# A nanobody against PSPTO_4420, edit by edit

Our target is the UPF0102 protein PSPTO_4420 from Pseudomonas syringae pv. tomato: MIPRSTRQQAGREAEAFALQFLQQQGLRLIEQNWLCKRGELDLVMLDGDTVVFVEVRYRRHCGWGGAVESVDFRKQGKLVTAAQLFLQQVSCWADYPCRFDVIAIEGSPGSFDGSTVPLNWIKSAFDS

Here is the starting nanobody, numbered sequentially along its chain: ELQLVESGGGLVQAGGSLTVSCAASGFTFSDMQMWWSRQAPGKERELVATIRSDGGTNYADTVKGRFTISRDNAKNTLYLQMNSLKPEDTAMYYCARRDRSKWLGRYWGQGTQVTVSG

Predicted starting complex, target first:
């Protein structure tokens, strides 16, 4: 049996929390953890008629640091490439307007009960 | 060649109405999902309304009940009827569609200015 790292578990919990939060905001899930040769998309959501590629960022509480700054240009490029491949391969969404959002979450693993966890939703977080 | 040309913008008093239009050419208009976006000075461009090829529509919360998007496929024209205008609706209005040939690309028109005096 291979033990799972605490960081991997916390990341999965943060992603599940972000998904539940976005669904409560009225967004619908299109795809989760979509993998291609060029990268991975955490969440692909539908907001009205806009396809939203959501990057979920998790940081254990440390008192300072903006979640937006943690998505560097190299990562942004990978996300844009993966999103383009998604729209090419899942062509029913190809003509929809799209955007990239970031959900930034701070907290301890296991504290994602939905009522008090710091969450920052940055709509249109970077240009494509 | 593909063109999107917006028109019909102007100055209107708060509470008034205005219709902007977008003449499309160079592609099969009836097959495409189309939308309107707007950009106010110093702000990011925001999605206003979408219309799918099947005629289904969606609206930003800030304009629901006041704006109506429509299309005339015979004339290759997209419309945005704007009622109960507010100073906050002052912006450059752009019609748009996806550009599948580019990295998350979009075709935009030149825009038409709508100014709502308060």
């Amino acid at each position: 049996m291979i033990p799972r790292s605490t960081r991997q578990q916390a990341g999965r919990e943060a992603e599940a929390f972000a998904l539940q939060f976005l669904q409560q905001q009225g967004l619908r899930l299109i795809e989760q953890n979509w993998l291609c040769k060029r990268g991975e998309l955490d969440l692909v959501m539908l907001d009205g008629d806009t396809v939203v590629f959501v990057e979920v960022r998790y940081r254990r509480h440390c008192g300072w640091g903006g979640a937006v700054e943690s998505v560097d240009f190299r990562k942004q490029g990978k996300l844009v490439t993966a999103a383009q491949l998604f729209l090419q391969q899942v062509s029913c969404w190809a003509d929809y307007p799209c955007r990239f959002d970031v959900i930034a979450i701070e907290g301890s693993p296991g504290s994602f009960d939905g009522s008090t966890v710091p969450l920052n939703w940055i709509k249109s977080a970077f240009d494509s | 060649e593909l063109q999107l040309v917006e028109s019909g913008g102007g100055l209107v008093q708060a509470g008034g109405s205005l219709t902007v239009s977008c003449a499309a050419s160079g592609f099969t208009f009836s097959d495409m999902q189309m939308w309107w976006s707007r950009q106010a000075p110093g702000k990011e461009r925001e999605l206003v309304a979408t219309i799918r090829s099947d005629g289904g529509t969606n609206y930003a919360d800030t304009v629901k009940g006041r704006f109506t998007i429509s299309r005339d496929n015979a004339k290759n024209t997209l419309y945005l009827q704007m009622n109960s205008l507010k100073p906050e609706d002052t912006a450059m209005y752009y019609c748009a569609r996806r550009d599948r040939s580019k990295w998350l690309g979009r075709y935009w028109g030149q825009g038409t200015q709508v100014t709502v005096s308060g």

Every structure and binding outcome here is a computed estimate, and none has been measured.

## CDR3, CDR1 and the surfaces they meet

We begin in the binder's CDR3 with R100->H, and predicted affinity is compromised. The arginine lies against target A94 and forms a salt bridge with target D95. With histidine, the binder cannot be placed reliably. Histidine is shorter and mostly uncharged, so a lost salt bridge is the likely cause. The starting design remains the running best.

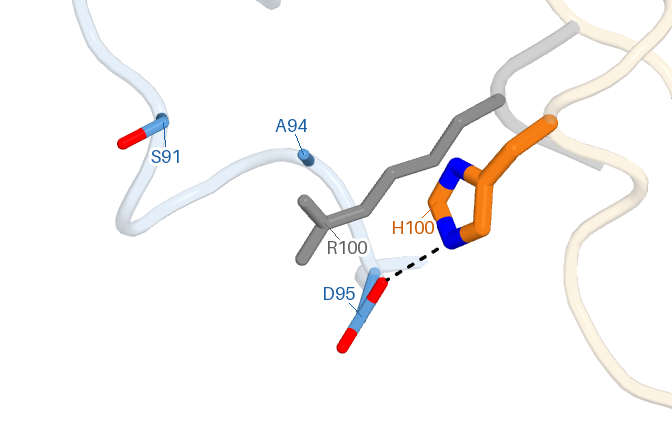
Binder edit R100->H beside target S91, A94 and D95, with the old side chain gray, the new one orange and the target's residues blue. Throughout, dashed lines are the polar contacts of just the one model drawn; the text goes by what most predictions agree on, which may be fewer bonds.

Next we pair M32->D with W35->H in CDR1, and the computed change in binding is a large decrease. Binder M32 normally touches target D95, and binder W35 rests on target P97; the variant has no dependable pose. An acid beside an acid could be to blame, as could a smaller ring on the proline, but this trial cannot separate them. We keep neither.

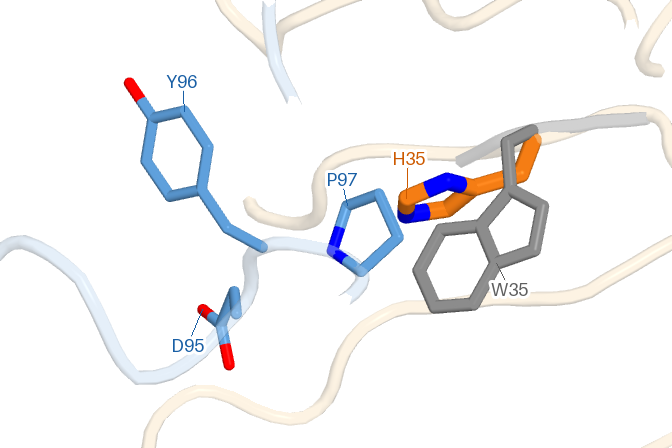
Binder edit W35->H, laid onto the earlier design's pose, with target D95, Y96 and P97.

When we make L104->T in CDR3, predicted affinity falls steeply. The leucine nestles among target V80, A83, C98, F100 and S128, with a backbone hydrogen bond to target Q84. The variant's placement is uncertain, but threonine is probably too short and polar for this largely nonpolar patch. Leucine stays.

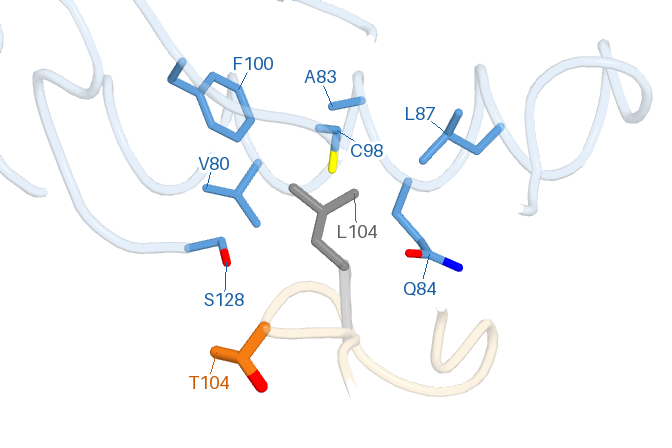
Binder edit L104->T, laid onto the earlier pose, with target V80, A83, Q84, C98, F100 and S128.

Two residues along, we try R106->Y, and modelled affinity is improved. Arginine hydrogen-bonds to the backbone of target C98. Tyrosine does too, and also lies against target P97. Elsewhere, binder W35 picks up target Y96, while binder L104 lets go of target C98. Aromatic rings sit well on proline, which may explain the gain. This becomes the running best.

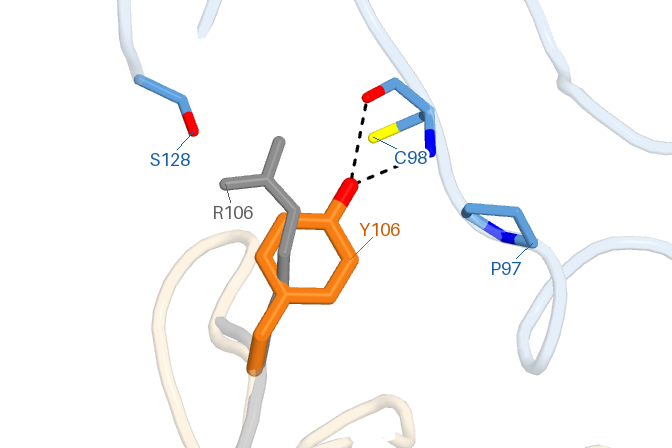
Binder edit R106->Y with target P97, C98 and S128.

On that background we repeat L104->T, and the prediction is a decrease in binding. This time we have a pose to read. Threonine touches target A83, Q84 and C98 and hydrogen-bonds to target S128, but gives up leucine's contacts with target V80 and F100 and the backbone bond to target Q84. Binder R52 gains target Y96, and binder W103 gains target L87 and Q88. Apparently these additions cannot replace a well-fitted leucine, so we drop the edit.

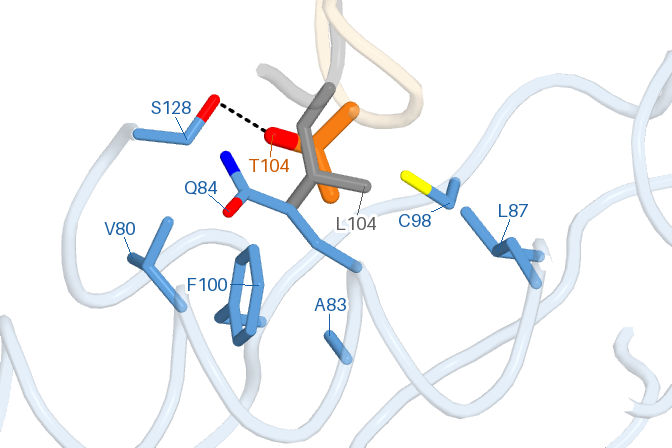
Binder edit L104->T among target V80, A83, Q84, C98, F100 and S128.

With T50->L in CDR2 and W103->I in CDR3, expected affinity drops sharply. In the running best, binder T50 hydrogen-bonds to target D49, and binder W103 leans on target V80 and T81. No trustworthy pose emerges for the pair. A leucine side chain cannot supply that hydrogen bond, and isoleucine may fit the target helix poorly. Either could be responsible, and neither goes forward.

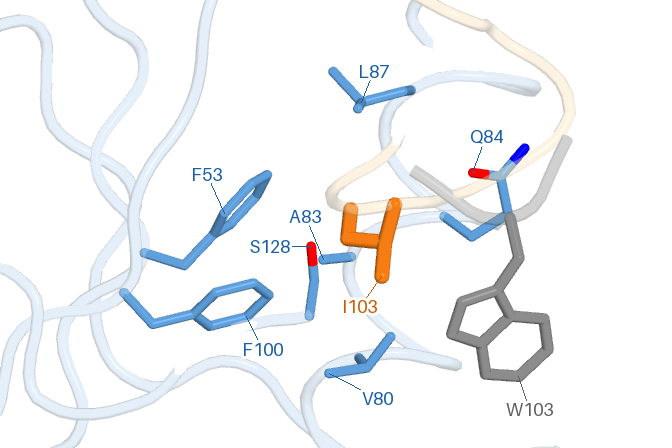
Binder edit W103->I, laid onto the earlier pose, with target residues including V80, A83, Q84 and L87.

Now we try R100->G, and predicted affinity is severely compromised. Glycine removes the side chain that reaches target A94 and pairs with target D95, and the binder has no reliable placement. As with histidine, we can suspect the missing charge; glycine may also loosen CDR3. We keep arginine.

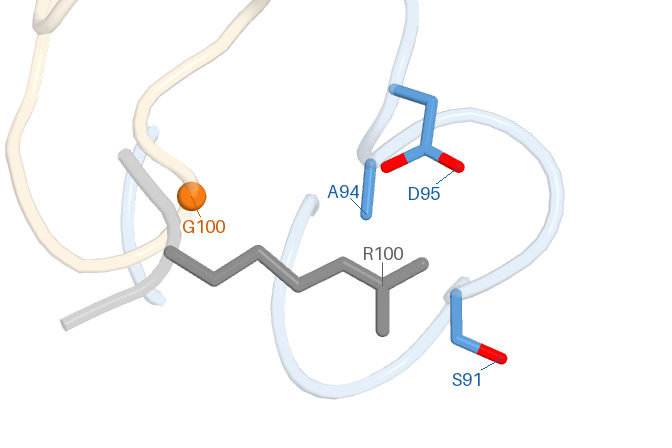
Binder edit R100->G with target S91, A94 and D95.

## Along the target's D95 loop and V80 helix

For Q33->L in CDR1, the computed change in binding is an increase. Glutamine and leucine both touch target D95 and Y96. Meanwhile binder W35 loses target Y96, and binder framework residue L47 loses target P97, so the contacts alone don't explain the gain. Perhaps leucine is easier to bury beside a tyrosine ring than a polar amide is. The edit joins Y106 in the running best.

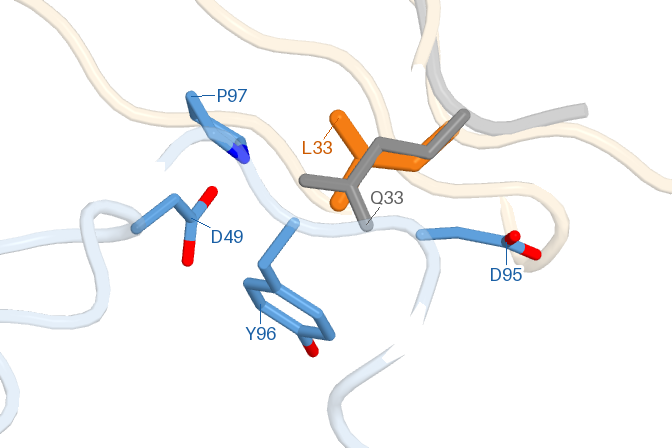
Binder edit Q33->L with target D49, D95, Y96 and P97.

When we make W103->L and Y106->V together, predicted affinity climbs. The tryptophan at this point contacts target T81 and Q84, whereas leucine contacts target V80 and Q84. Valine has no consistent partner, giving up tyrosine's hold on target P97 and the backbone of target C98. Binder L33 now reaches target P97, and binder R98 loses its hydrogen bond to the backbone of target A94. Leucine may suit the helix better, or CDR3 may settle differently, but we cannot credit either edit alone. Both go forward.

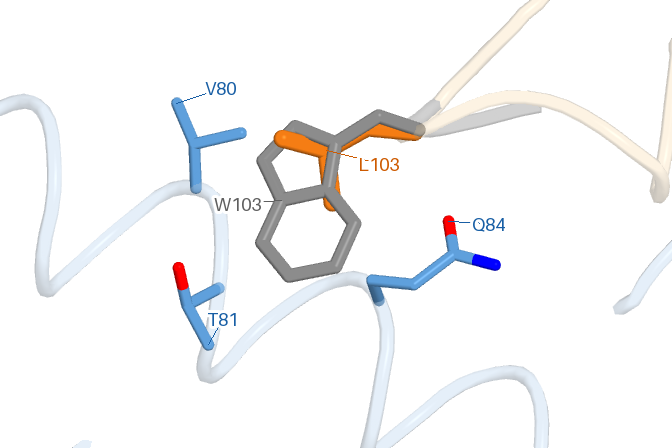
Binder edit W103->L with target V80, T81 and Q84.

With R98->M in CDR3, modelled affinity is essentially unaltered. Arginine touches target D95 and hydrogen-bonds to the backbone of target Y96; methionine instead lies along target D95, Y96 and P97. Nearby, binder L103 trades target V80 for Q88, binder L104 trades target A83 for L87, and the backbone bond to target Q84 passes from L104 to L103. The gains and losses seem to cancel, and the running best stands.

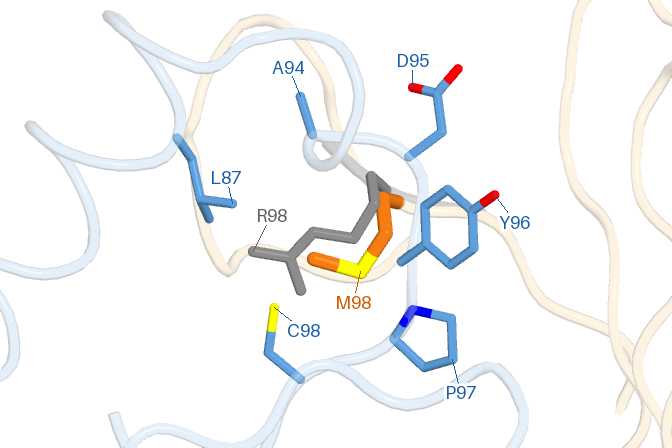
Binder edit R98->M with target L87 and A94 through C98.

Now M32->D comes on its own, and the predicted change in binding is a large decrease. Methionine rests against target D95, while aspartate makes no lasting contact with the target. Repulsion between the two acids is the natural inference, and it may have contributed to the earlier paired trial too. Methionine stays.

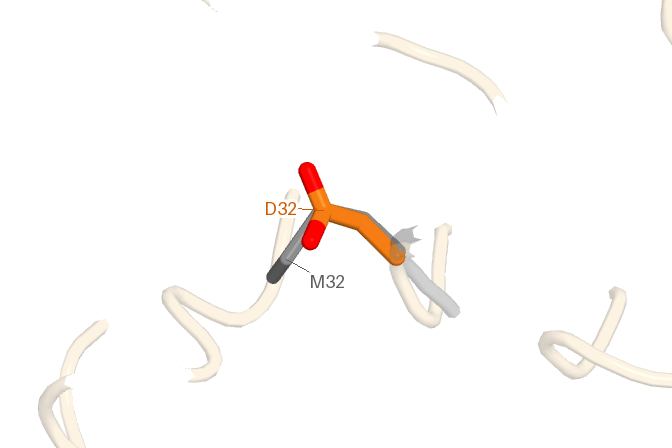
Binder edit M32->D, with the old binder laid onto the new pose and no target residue near enough to draw.

Where D31->N in CDR1 is combined with R98->W, expected affinity slips a long way. Beforehand, binder D31 only grazes target D95, and binder R98 engages target D95 and Y96. Afterward, we have no dependable pose. Since methionine is tolerated at 98, tryptophan's rigid bulk is a likelier problem than lost charge, though we cannot clear the edit at 31. Both are set aside.

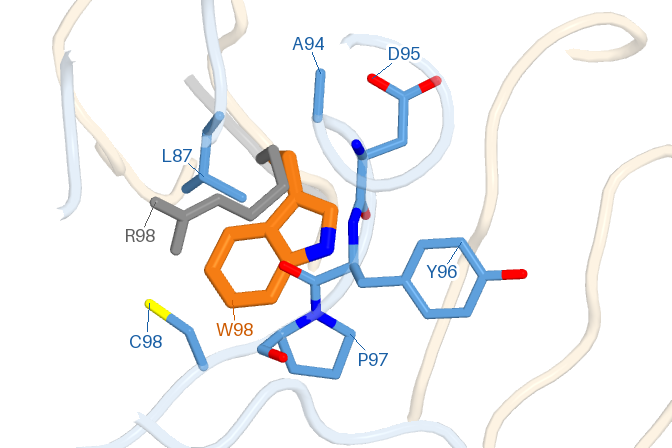
Binder edit R98->W, laid onto the earlier pose, with target L87 and A94 through C98.

We return to CDR3 with R100->K, and predicted affinity is about the same. Lysine keeps the salt bridge to target D95 and adds a contact with target A94. Taken with histidine and glycine, this suggests that what matters here is a positive charge on a long side chain. The running best keeps arginine.

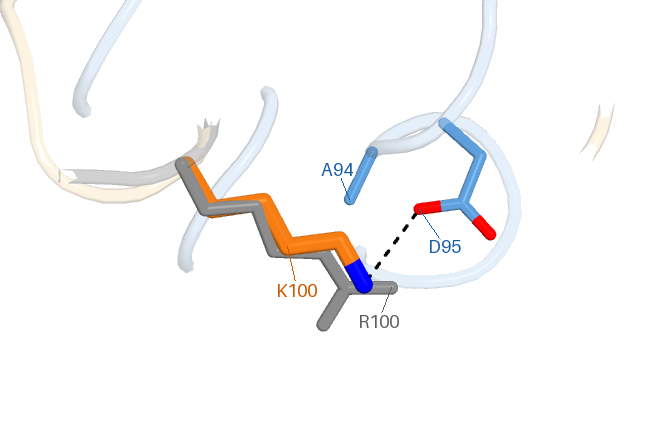
Binder edit R100->K with target A94 and D95.

For M32->R, there is no real change in computed binding. Arginine touches target D95 as methionine does and adds a salt bridge, while binder L33 gains a backbone hydrogen bond to the same aspartate. The extra bonds bring no clear benefit, possibly because pairing charges means stripping water from them. We leave the edit behind.

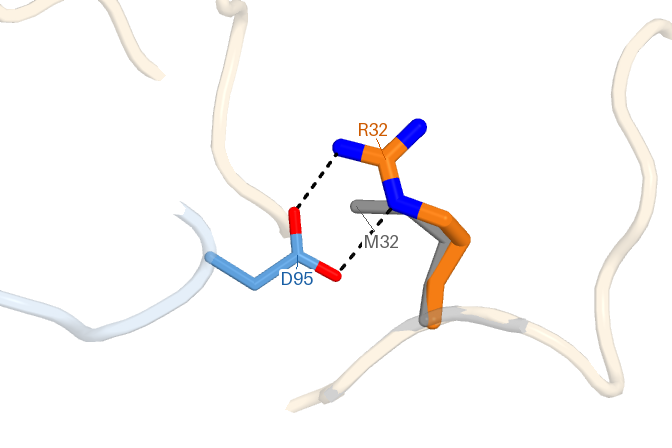
Binder edit M32->R with target D95.

When we make M32->Y, predicted affinity is preserved. Tyrosine takes over methionine's contact with target D95. So this position seems to accept quite different large side chains, with the short, acidic aspartate the exception among those tried. The running best is unchanged.

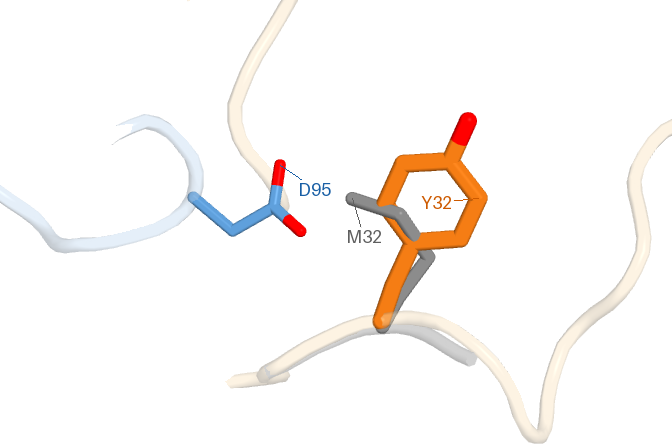
Binder edit M32->Y beside target D95.

## CDR2 and the target's D49 loop

With T50->Y in CDR2 and K102->Q in CDR3, modelled affinity is badly compromised. Binder T50 touches and hydrogen-bonds to target D49, whereas binder K102 merely brushes target Q84. The variant cannot be placed with confidence. Both larger replacements at binder position 50 fare poorly, which hints at crowding or a lost hydrogen bond, but each comes with a second edit. We keep threonine and lysine.

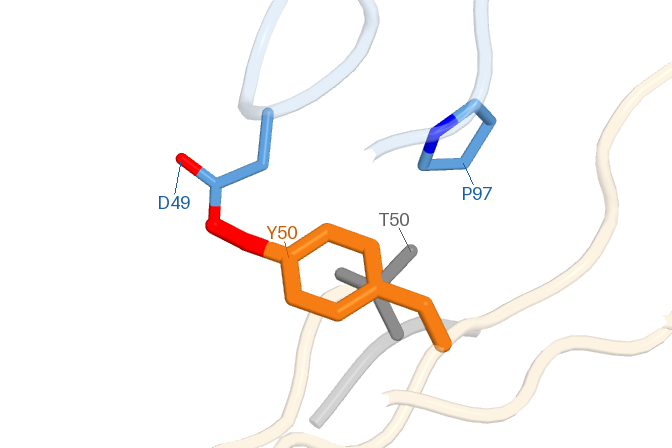
Binder edit T50->Y with target D49 and P97.

For N58->T, also in CDR2, the predicted change in binding is negligible. Both side chains sit against target G48 and D49, and threonine adds a hydrogen bond to that aspartate. The new bond may simply replace one to water. Asparagine stays.

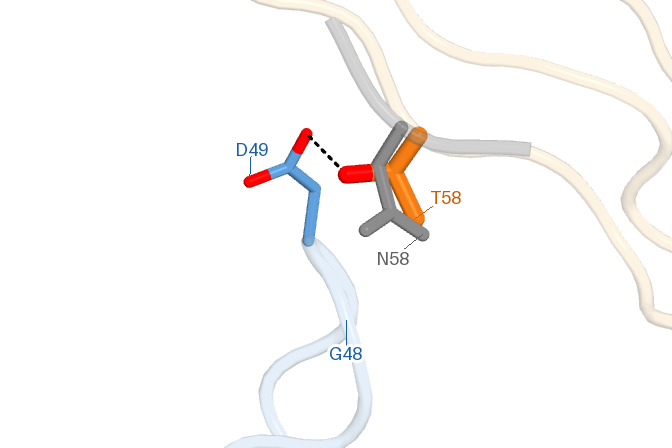
Binder edit N58->T with target G48 and D49.

## The interface as a whole

The best design overall carries Q33->L, W103->L and R106->V, the last by way of tyrosine. It is predicted to bind far better than the start, with a confidently modelled interface.

Here is its sequence: ELQLVESGGGLVQAGGSLTVSCAASGFTFSDMLMWWSRQAPGKERELVATIRSDGGTNYADTVKGRFTISRDNAKNTLYLQMNSLKPEDTAMYYCARRDRSKLLGVYWGQGTQVTVSG

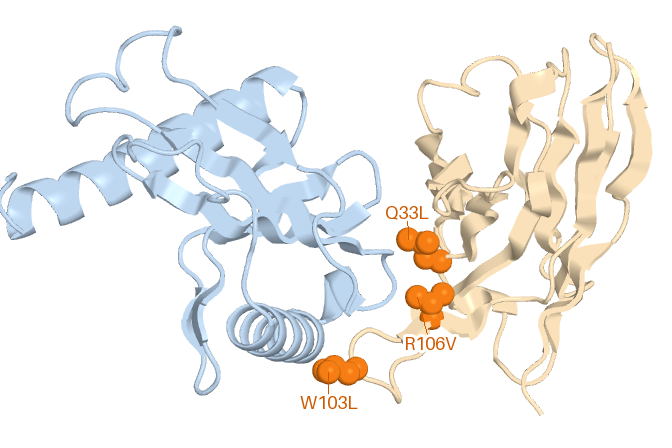
The whole final complex, with the target pale blue, the binder pale orange and the side chains that differ from the start as orange spheres.

So what does this target want? At the patch around target V80, A83 and F100, the predictions favor nonpolar packing, with leucine preferred to threonine at binder position 104. They also favor binder L103 with V106, though only as a pair.

Along target D95, Y96 and P97, they favor leucine at binder position 33 and a long, positive side chain at 100. Binder W35 and L47 also rest on the target proline in the best design. There is more freedom at binder position 32, which accepts methionine, arginine or tyrosine, and at 98, which accepts arginine or methionine.

At target D49, the best design keeps a hydrogen bond from binder T50 and a salt bridge from binder R52, which is never varied. Asparagine or threonine serves at binder position 58.

The predictions argue against aspartate at binder position 32 and against losing the charge at 100. Less certainly, because those edits come in pairs, they argue against histidine at 35, larger residues at 50 and tryptophan at 98. And an added hydrogen bond or salt bridge is, by itself, no promise of better predicted binding.